Biochemist: What are we starting from, and how does it sit on the target?

Structural biologist: The target is a DUF1772 domain-containing protein from Bdelloidea, possibly just one domain of it.

Target sequence: MVVLVSAQRSLFNTIAAESVHLALWSSIMSVGSGLGEIFINHDARMHIDGEHAIPQLIAAHKRSKYLTNLLLIISGVSGALTYQQTKDNYWLIGSGLMFAAIPYCVLLEYPVTEQLKFLTLDAKSDKTKTLLTAWGNIQLGKLALAFGGATIFYWFARR

The starting design is a 68-residue minibinder: LPIIISLLKILNKTEEAIEEVEEELEELRRRRRRTGEGEEEIEKVEKALKKLKILRKILKIILIIIID

Predicted complex (target, then binder):
Amino acid sequence: MVVLVSAQRSLFNTIAAESVHLALWSSIMSVGSGLGEIFINHDARMHIDGEHAIPQLIAAHKRSKYLTNLLLIISGVSGALTYQQTKDNYWLIGSGLMFAAIPYCVLLEYPVTEQLKFLTLDAKSDKTKTLLTAWGNIQLGKLALAFGGATIFYWFARR
Amino acid sequence: LPIIISLLKILNKTEEAIEEVEEELEELRRRRRRTGEGEEEIEKVEKALKKLKILRKILKIILIIIID
Repeated sequence: MVVLVSAQRSLFNTIAAESVHLALWSSIMSVGSGLGEIFINHDARMHIDGEHAIPQLIAAHKRSKYLTNLLLIISGVSGALTYQQTKDNYWLIGSGLMFAAIPYCVLLEYPVTEQLKFLTLDAKSDKTKTLLTAWGNIQLGKLALAFGGATIFYWFARR
Repeated sequence: LPIIISLLKILNKTEEAIEEVEEELEELRRRRRRTGEGEEEIEKVEKALKKLKILRKILKIILIIIID
């Protein structure tokens, strides 16, 4: 039991020391990913024909969704761990904002991508433009959540 | 890359913890053979070791996803 307690304490101290770094950097990367999606991918996507925009969006989303959600999870968990150590409620609020982006993604992003898959044969329809615009608006909402969380983490990491 | 460094630090500490706890578990098992006592302590250490191995697995998966 003495070795177990000592090993657990040492591991906890390492996690505690690293949790602030993980929360800050993962949240900043989430914001960067969101900015890239909005100002690079979405903007470029609206300038090409729907026949090419739909496959591009689906392929990009398939590749990025795992990394993006992992960053949100790392940020949320790390923020919650930092809250437990500091007892500062702002770390919990930042953690909640990062976690909220995940159900936002499930509820809003995935239905849009599924509808776009059905429009592959009718890619020039007004429906395609409507769904692509909706995708961009959904990404703005996700970015707002991530930016809020990252700003909170940055403000309290500096103290 | 700071995320990778932080995750590697946690992974390395987890590996160290697993090694130390496995050594303690072996010593407790030798003591049980000699005295017939300590079964409850062995169970607690075994459960904690399982949790450490799960954490190690999770950290390795996370690192694989991020590096790829």

Nothing here has been made or tested, so every structure and binding effect is a prediction. The binder's first helix follows the target's N-terminal stretch. Binder P2, I3 and L7 meet the patch around target L22 and W25, while binder S6, K9 and I10 surround target E18. Farther along, binder K13 hydrogen-bonds to target S10, and binder E24 to the backbone of target M1 through L4. The second helix touches target M1, L4 and L70. Each candidate is compared with the parent sequence, meaning the best design so far.

Biochemist: What does I10A+A17D do?

Structural biologist: It is predicted to diminish binding sharply, with no reliable placement on the target. Binder I10 lies against target I15 and E18, and A17 grazes target A7. Alanine may remove useful nonpolar bulk, and aspartate puts charge beside a nonpolar residue. Either could be responsible.

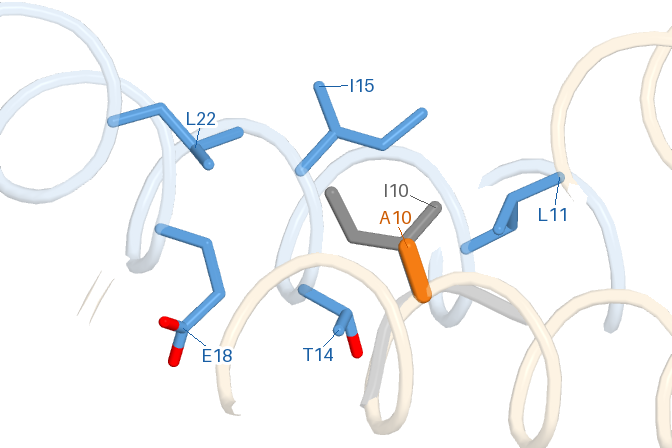
I10A overlaid on the parent's pose near target I15, E18 and L22, with the old side chain gray, the new one orange and target residues blue. Each close-up shows one of several predicted models, with close polar atoms joined by dashes; the text goes by what most predictions agree on, which may be fewer bonds.

Biochemist: And P2I+S6D?

Structural biologist: Predicted binding is greatly reduced, and the binder's position becomes uncertain. Binder P2 rests on target W25, and S6 hydrogen-bonds to target E18. Aspartate would plausibly repel that glutamate, though losing the proline may also matter.

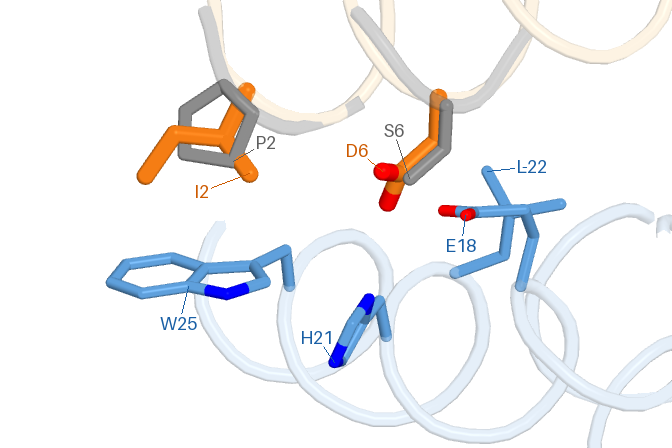
S6D and P2I beside target E18, H21, L22 and W25.

Biochemist: How does S6H+L8N fare?

Structural biologist: It is predicted to boost binding and becomes the parent sequence. Binder H6 keeps the hydrogen bond to target E18 and the contact with L22, and its ring also reaches target H21. Binder I3 loses touch with target W25, and binder K9 gives up its salt bridge to E18. Position 8 has no lasting target contact before or after, so histidine's combination of polarity and reach is the likelier explanation, although it isn't isolated.

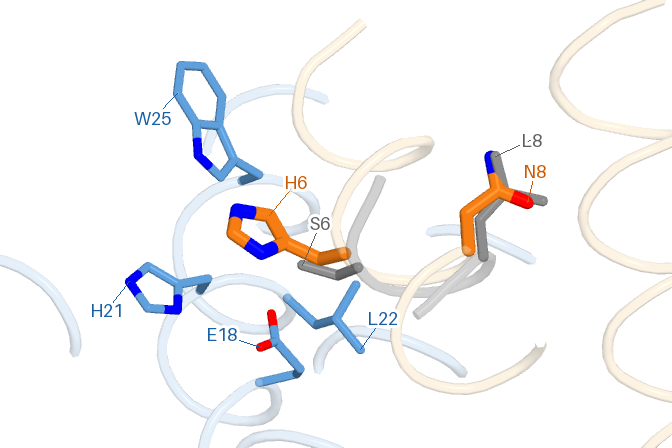
S6H and L8N, with target E18, H21, L22 and W25.

Biochemist: What about L55F+D68N?

Structural biologist: This pair is expected to enhance affinity, and both substitutions carry forward into the parent sequence. On the second helix, binder L55 only brushes target L11, whereas F55 settles against target L11 and I15. The larger ring probably covers that hydrophobic patch better. Position 68, at the binder's tail, stays off the interface, but removing its charge could contribute too.

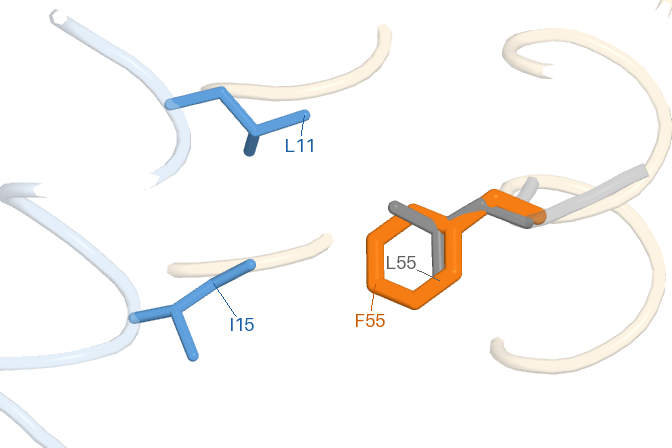
L55F next to target L11 and I15.

Biochemist: What happens with A48G+I67A?

Structural biologist: Predicted binding is essentially unchanged, so the parent sequence stays. Binder A48 sits against target L4, while glycine only skims target L4 and Q8. Binder V45 gains contact with target M1, perhaps compensating. Neither residue at binder position 67 engages the target.

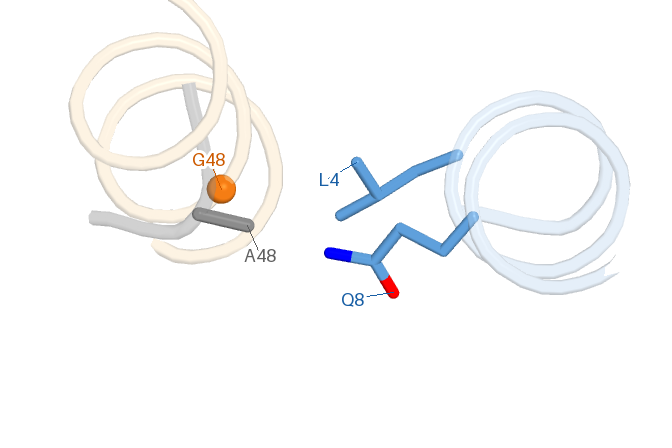
A48G beside target L4 and Q8.

Biochemist: And A48G with a different partner, I5F+A48G?

Structural biologist: Again, expected affinity is about the same, and neither substitution is kept. Binder position 5 makes no steady contact as isoleucine or phenylalanine. G48 loosens the contact with target L4, binder V45 meets target M1, and binder K9 regains its salt bridge to target E18. The alanine's methyl group appears dispensable.

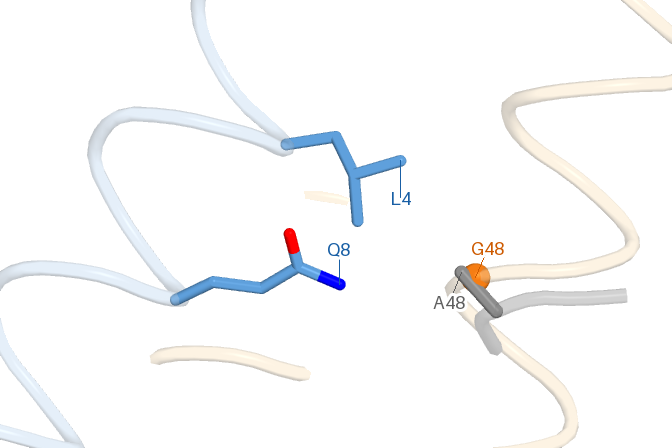
A48G with neighboring target residues L4 and Q8.

Biochemist: What if serine returns to position 6, in P2I+H6S?

Structural biologist: That is predicted to destabilize the complex severely. Binder I2 still touches target W25, and S6 hydrogen-bonds to target E18 but doesn't reach H21. Binder I3 recovers its contact with W25, and binder K9 trades packing against E18 for a salt bridge. These shifts hardly explain so large a loss. Proline's rigid backbone near the start of the helix may matter alongside the histidine's reach.

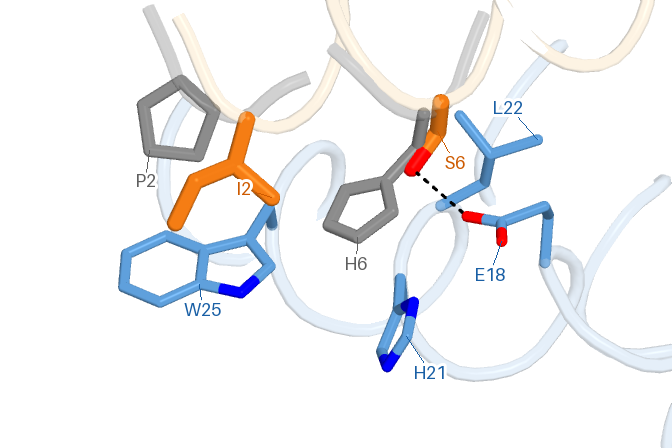
H6S and P2I near target E18, H21, L22 and W25.

Biochemist: How about P2D+A17M?

Structural biologist: Expected affinity falls steeply, and no dependable binding arrangement emerges. Aspartate replaces the binder proline's nonpolar ring with a charge beside target W25. Methionine may also be too long where binder A17 just meets target A7. The two effects can't be separated.

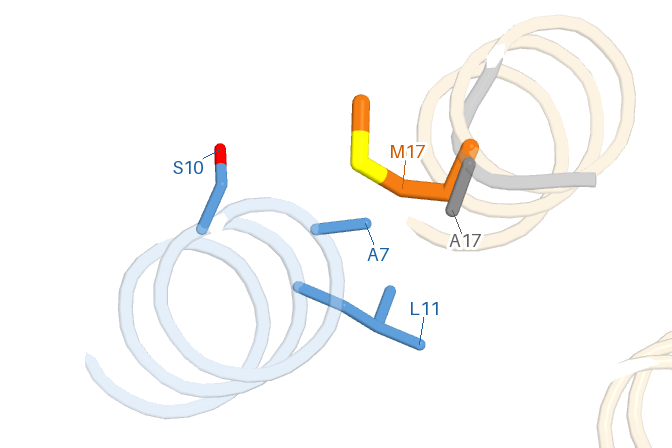
A17M near target A7, S10 and L11.

Biochemist: What comes of P2L+K9H?

Structural biologist: The pair is predicted to diminish binding greatly, leaving the docking uncertain. Leucine keeps binder position 2 nonpolar beside target W25 but lacks proline's constraint. At binder position 9, histidine is shorter than lysine and mostly neutral, so it may be a poorer neighbor for target E18.

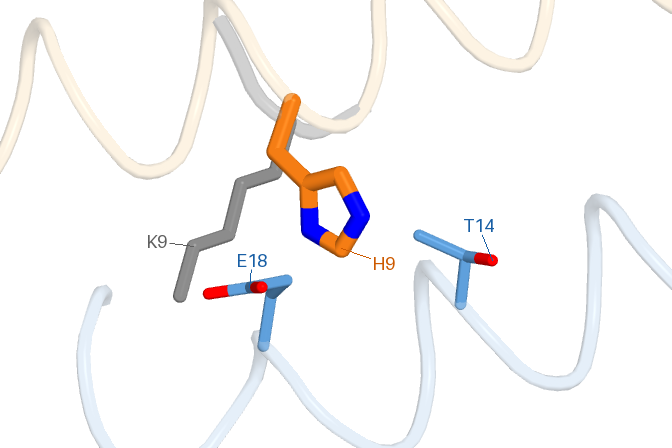
K9H beside target T14 and E18.

Biochemist: And two aromatics, I10Y+E41F?

Structural biologist: Predicted binding is strongly reduced, with no trustworthy model of the complex. Tyrosine may crowd the place where binder I10 meets target I15 and E18. On the second helix, phenylalanine cannot make the side-chain hydrogen bond from binder E41 to the backbone of target M1.

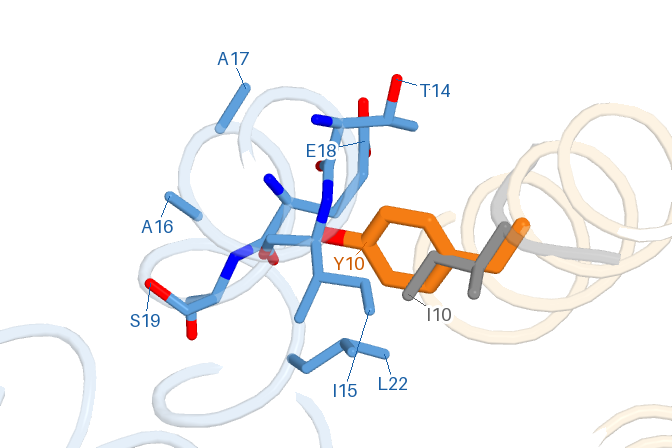
I10Y overlaid on the parent's pose among target T14, I15, E18 and L22.

Biochemist: Where does H6S+T14I come out?

Structural biologist: It is expected to reduce affinity. Binder I14 makes fuller contact with target L11 than threonine does, and binder K9 forms its salt bridge to target E18. Binder S6 retains the hydrogen bond to E18 but loses target H21. That fits a preference for histidine, although a cost from I14 remains possible.

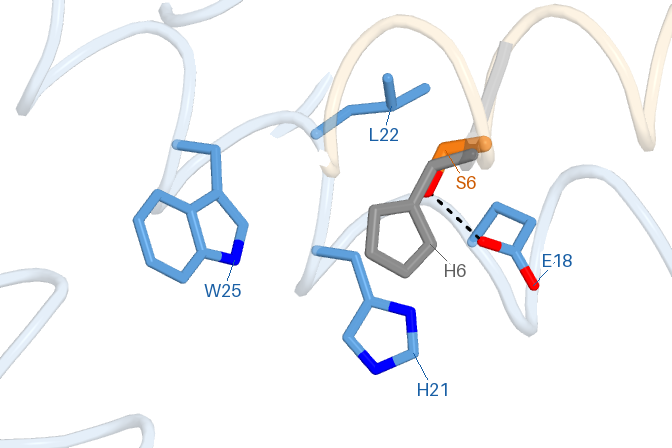
H6S with target E18, H21, L22 and W25.

Biochemist: What is the effect of K13Y+E24R?

Structural biologist: It is predicted to destabilize the complex heavily, and the binder finds no convincing position. Binder K13 hydrogen-bonds to target S10 and lies along L11 and T14, which a rigid tyrosine may not manage. Binder E24 hydrogen-bonds to the backbone of target M1 through L4. A carboxylate suits the free amide groups at a helix's beginning, whereas arginine is a positively charged donor and probably cannot stand in.

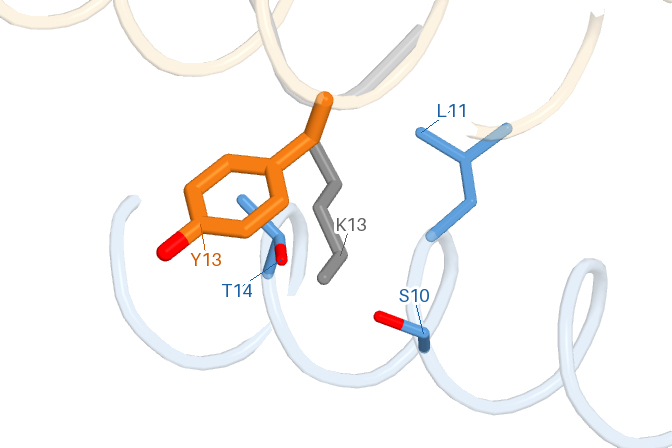
K13Y beside target S10, L11 and T14.

Biochemist: And P2Y+I62K?

Structural biologist: Predicted binding is much reduced, again without a well-defined complex. Tyrosine is far bulkier than the binder proline beside target W25. Binder I62 joins I65 and I66 around target L70, so lysine would bring charge into a hydrophobic cluster. Both are plausible liabilities.

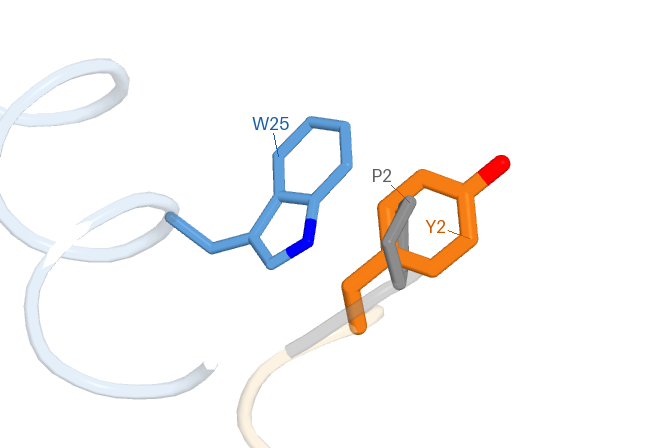
P2Y next to target W25.

Biochemist: What does K9E+V45T give?

Structural biologist: This candidate is predicted to diminish binding. Binder E9 still lies against target E18, now placing like charges close together. Binder V45 lightly touches target M1 and L4, and threonine keeps only the light touch on L4. Binder E24 also loses its packing with target M1 and its hydrogen bonds to the backbone of V2 and V3. Repulsion and a loosened hold on the target's N-terminus may both contribute.

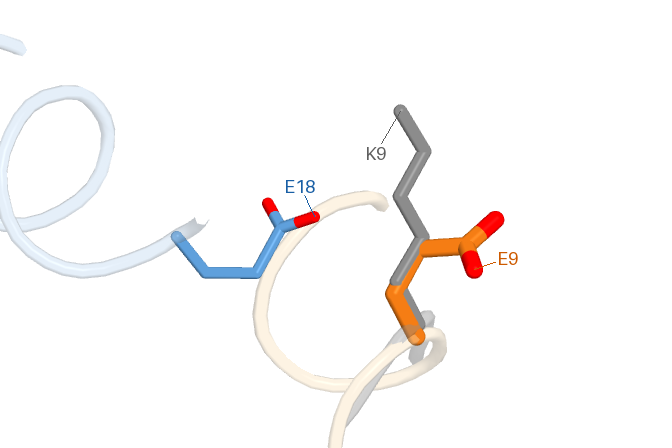
K9E beside target E18.

Biochemist: How does H6Q+L7F compare?

Structural biologist: Predicted binding is reduced. Binder Q6 preserves the hydrogen bond to target E18 and the contacts with H21 and L22. Binder F7 keeps target L22 and adds I74, while binder K9 switches from packing against E18 to a salt bridge. The contacts don't explain the decline, and they show that reaching target H21 is no guarantee of a favorable prediction.

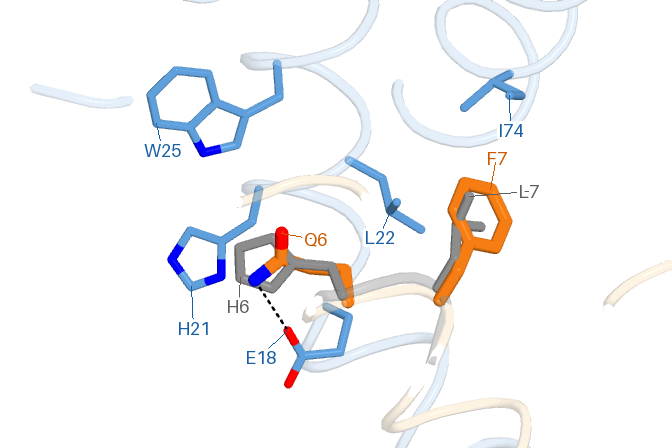
H6Q and L7F among target E18, H21, L22, W25 and I74.

Biochemist: What about I3M+H6F?

Structural biologist: It is expected to reduce affinity substantially. Binder I3 contacts target S26 and M29, and methionine adds W25, L71 and I74. Binder F6 spreads across target E18, H21, L22 and W25, and binder K9 again swaps packing for a salt bridge. However, phenylalanine cannot hydrogen-bond to E18. Covering that carboxylate with a nonpolar ring may outweigh the added contacts, though methionine could share the blame.

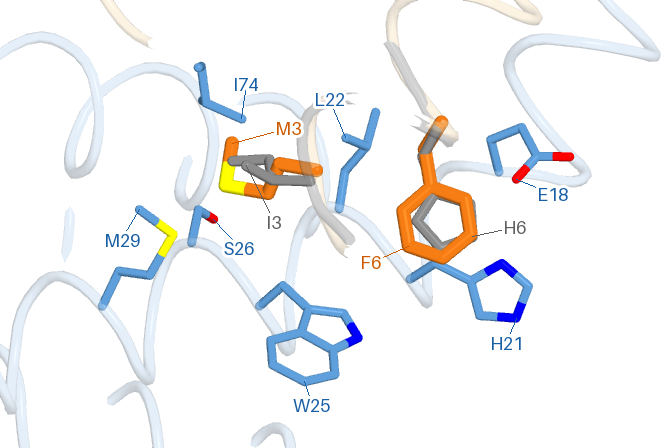
I3M and H6F with target E18, H21, L22, W25, S26, M29 and I74.

Biochemist: And K9Y+A17W?

Structural biologist: The complex is predicted to be greatly destabilized, with no clear docking position. Tyrosine removes the binder's positive charge next to target E18, and tryptophan may overfill the space between binder position 17 and target A7. Aspartate, methionine and tryptophan at 17 all accompany large predicted losses, but always with another substitution.

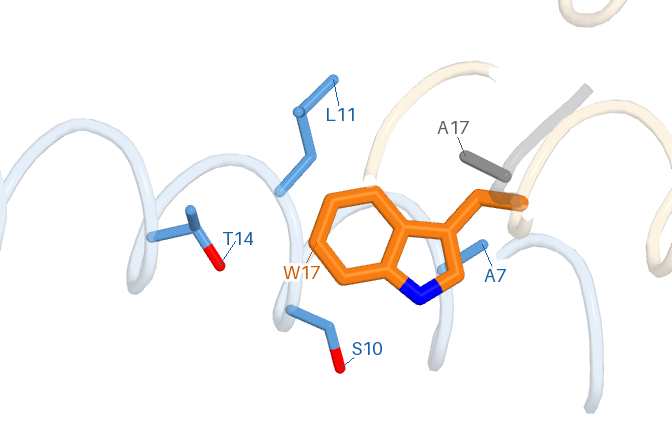
A17W near target A7, S10, L11 and T14.

Biochemist: What does P2S+E20D do?

Structural biologist: It is predicted to diminish binding sharply. Binder S2 still touches target W25. Binder E20 skims target V3 and A7, and the shorter aspartate skims only V3. Such small contact changes leave the loss unexplained. Proline's shape may be hard to replace, and aspartate is also less favorable in a helix than glutamate.

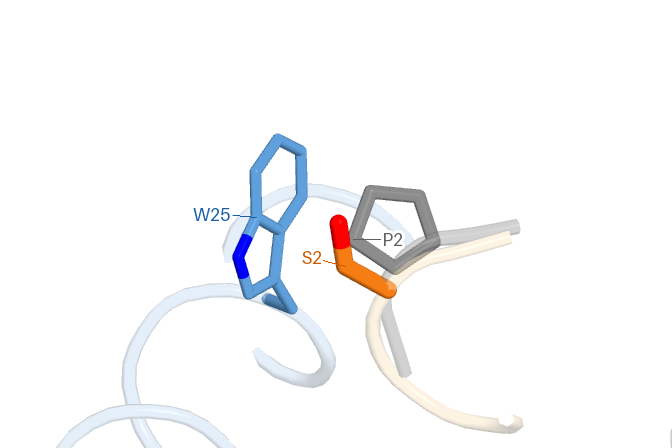
P2S beside target W25.

Biochemist: Which design comes out best overall?

Structural biologist: The one carrying S6H+L8N+L55F+D68N. Its predicted binding is greatly improved over the start, and its interface is modelled with confidence.

Final sequence: LPIIIHLNKILNKTEEAIEEVEEELEELRRRRRRTGEGEEEIEKVEKALKKLKIFRKILKIILIIIIN

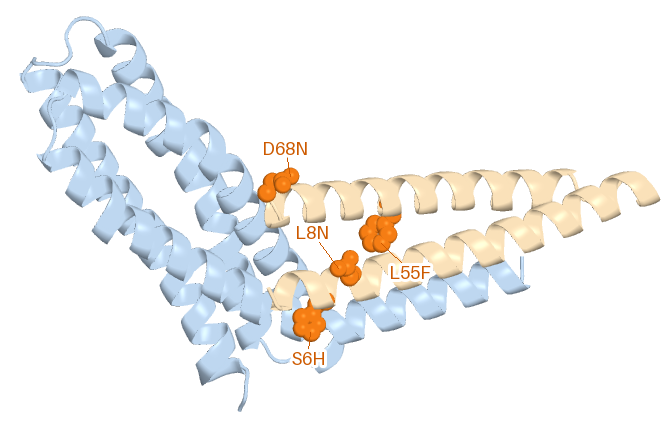
The whole final complex, with the target pale blue, the binder pale orange and side chains that differ from the start as orange spheres.

Biochemist: So what does this target want from a binder?

Structural biologist: The predictions favor a long nonpolar contact surface with well-placed polar groups, bearing in mind that every substitution comes paired with another. Near target E18, they favor histidine at binder position 6, which hydrogen-bonds while reaching target H21 and L22, along with lysine at 9 and isoleucine at 10. They favor proline at binder position 2 against target W25, since every candidate replacing it has much weaker predicted binding. Binder I3 and L7 supply aliphatic contacts nearby.

At the target's N-terminus, the favored design keeps binder E24 and E41 as backbone hydrogen-bond partners, with V21 against target L4. It also keeps binder K13 beside target S10 and a small residue at 17. On the second helix, the predictions favor phenylalanine at 55 over target L11 and I15, and aliphatic residues at 62, 65 and 66 around target L70.

They argue against acidic residues beside target E18, charge beside target L70, and bulky aromatics at binder positions 10 and 17. Extra contacts or a salt bridge from binder K9 are not enough on their own, because both appear in candidates with reduced predicted binding.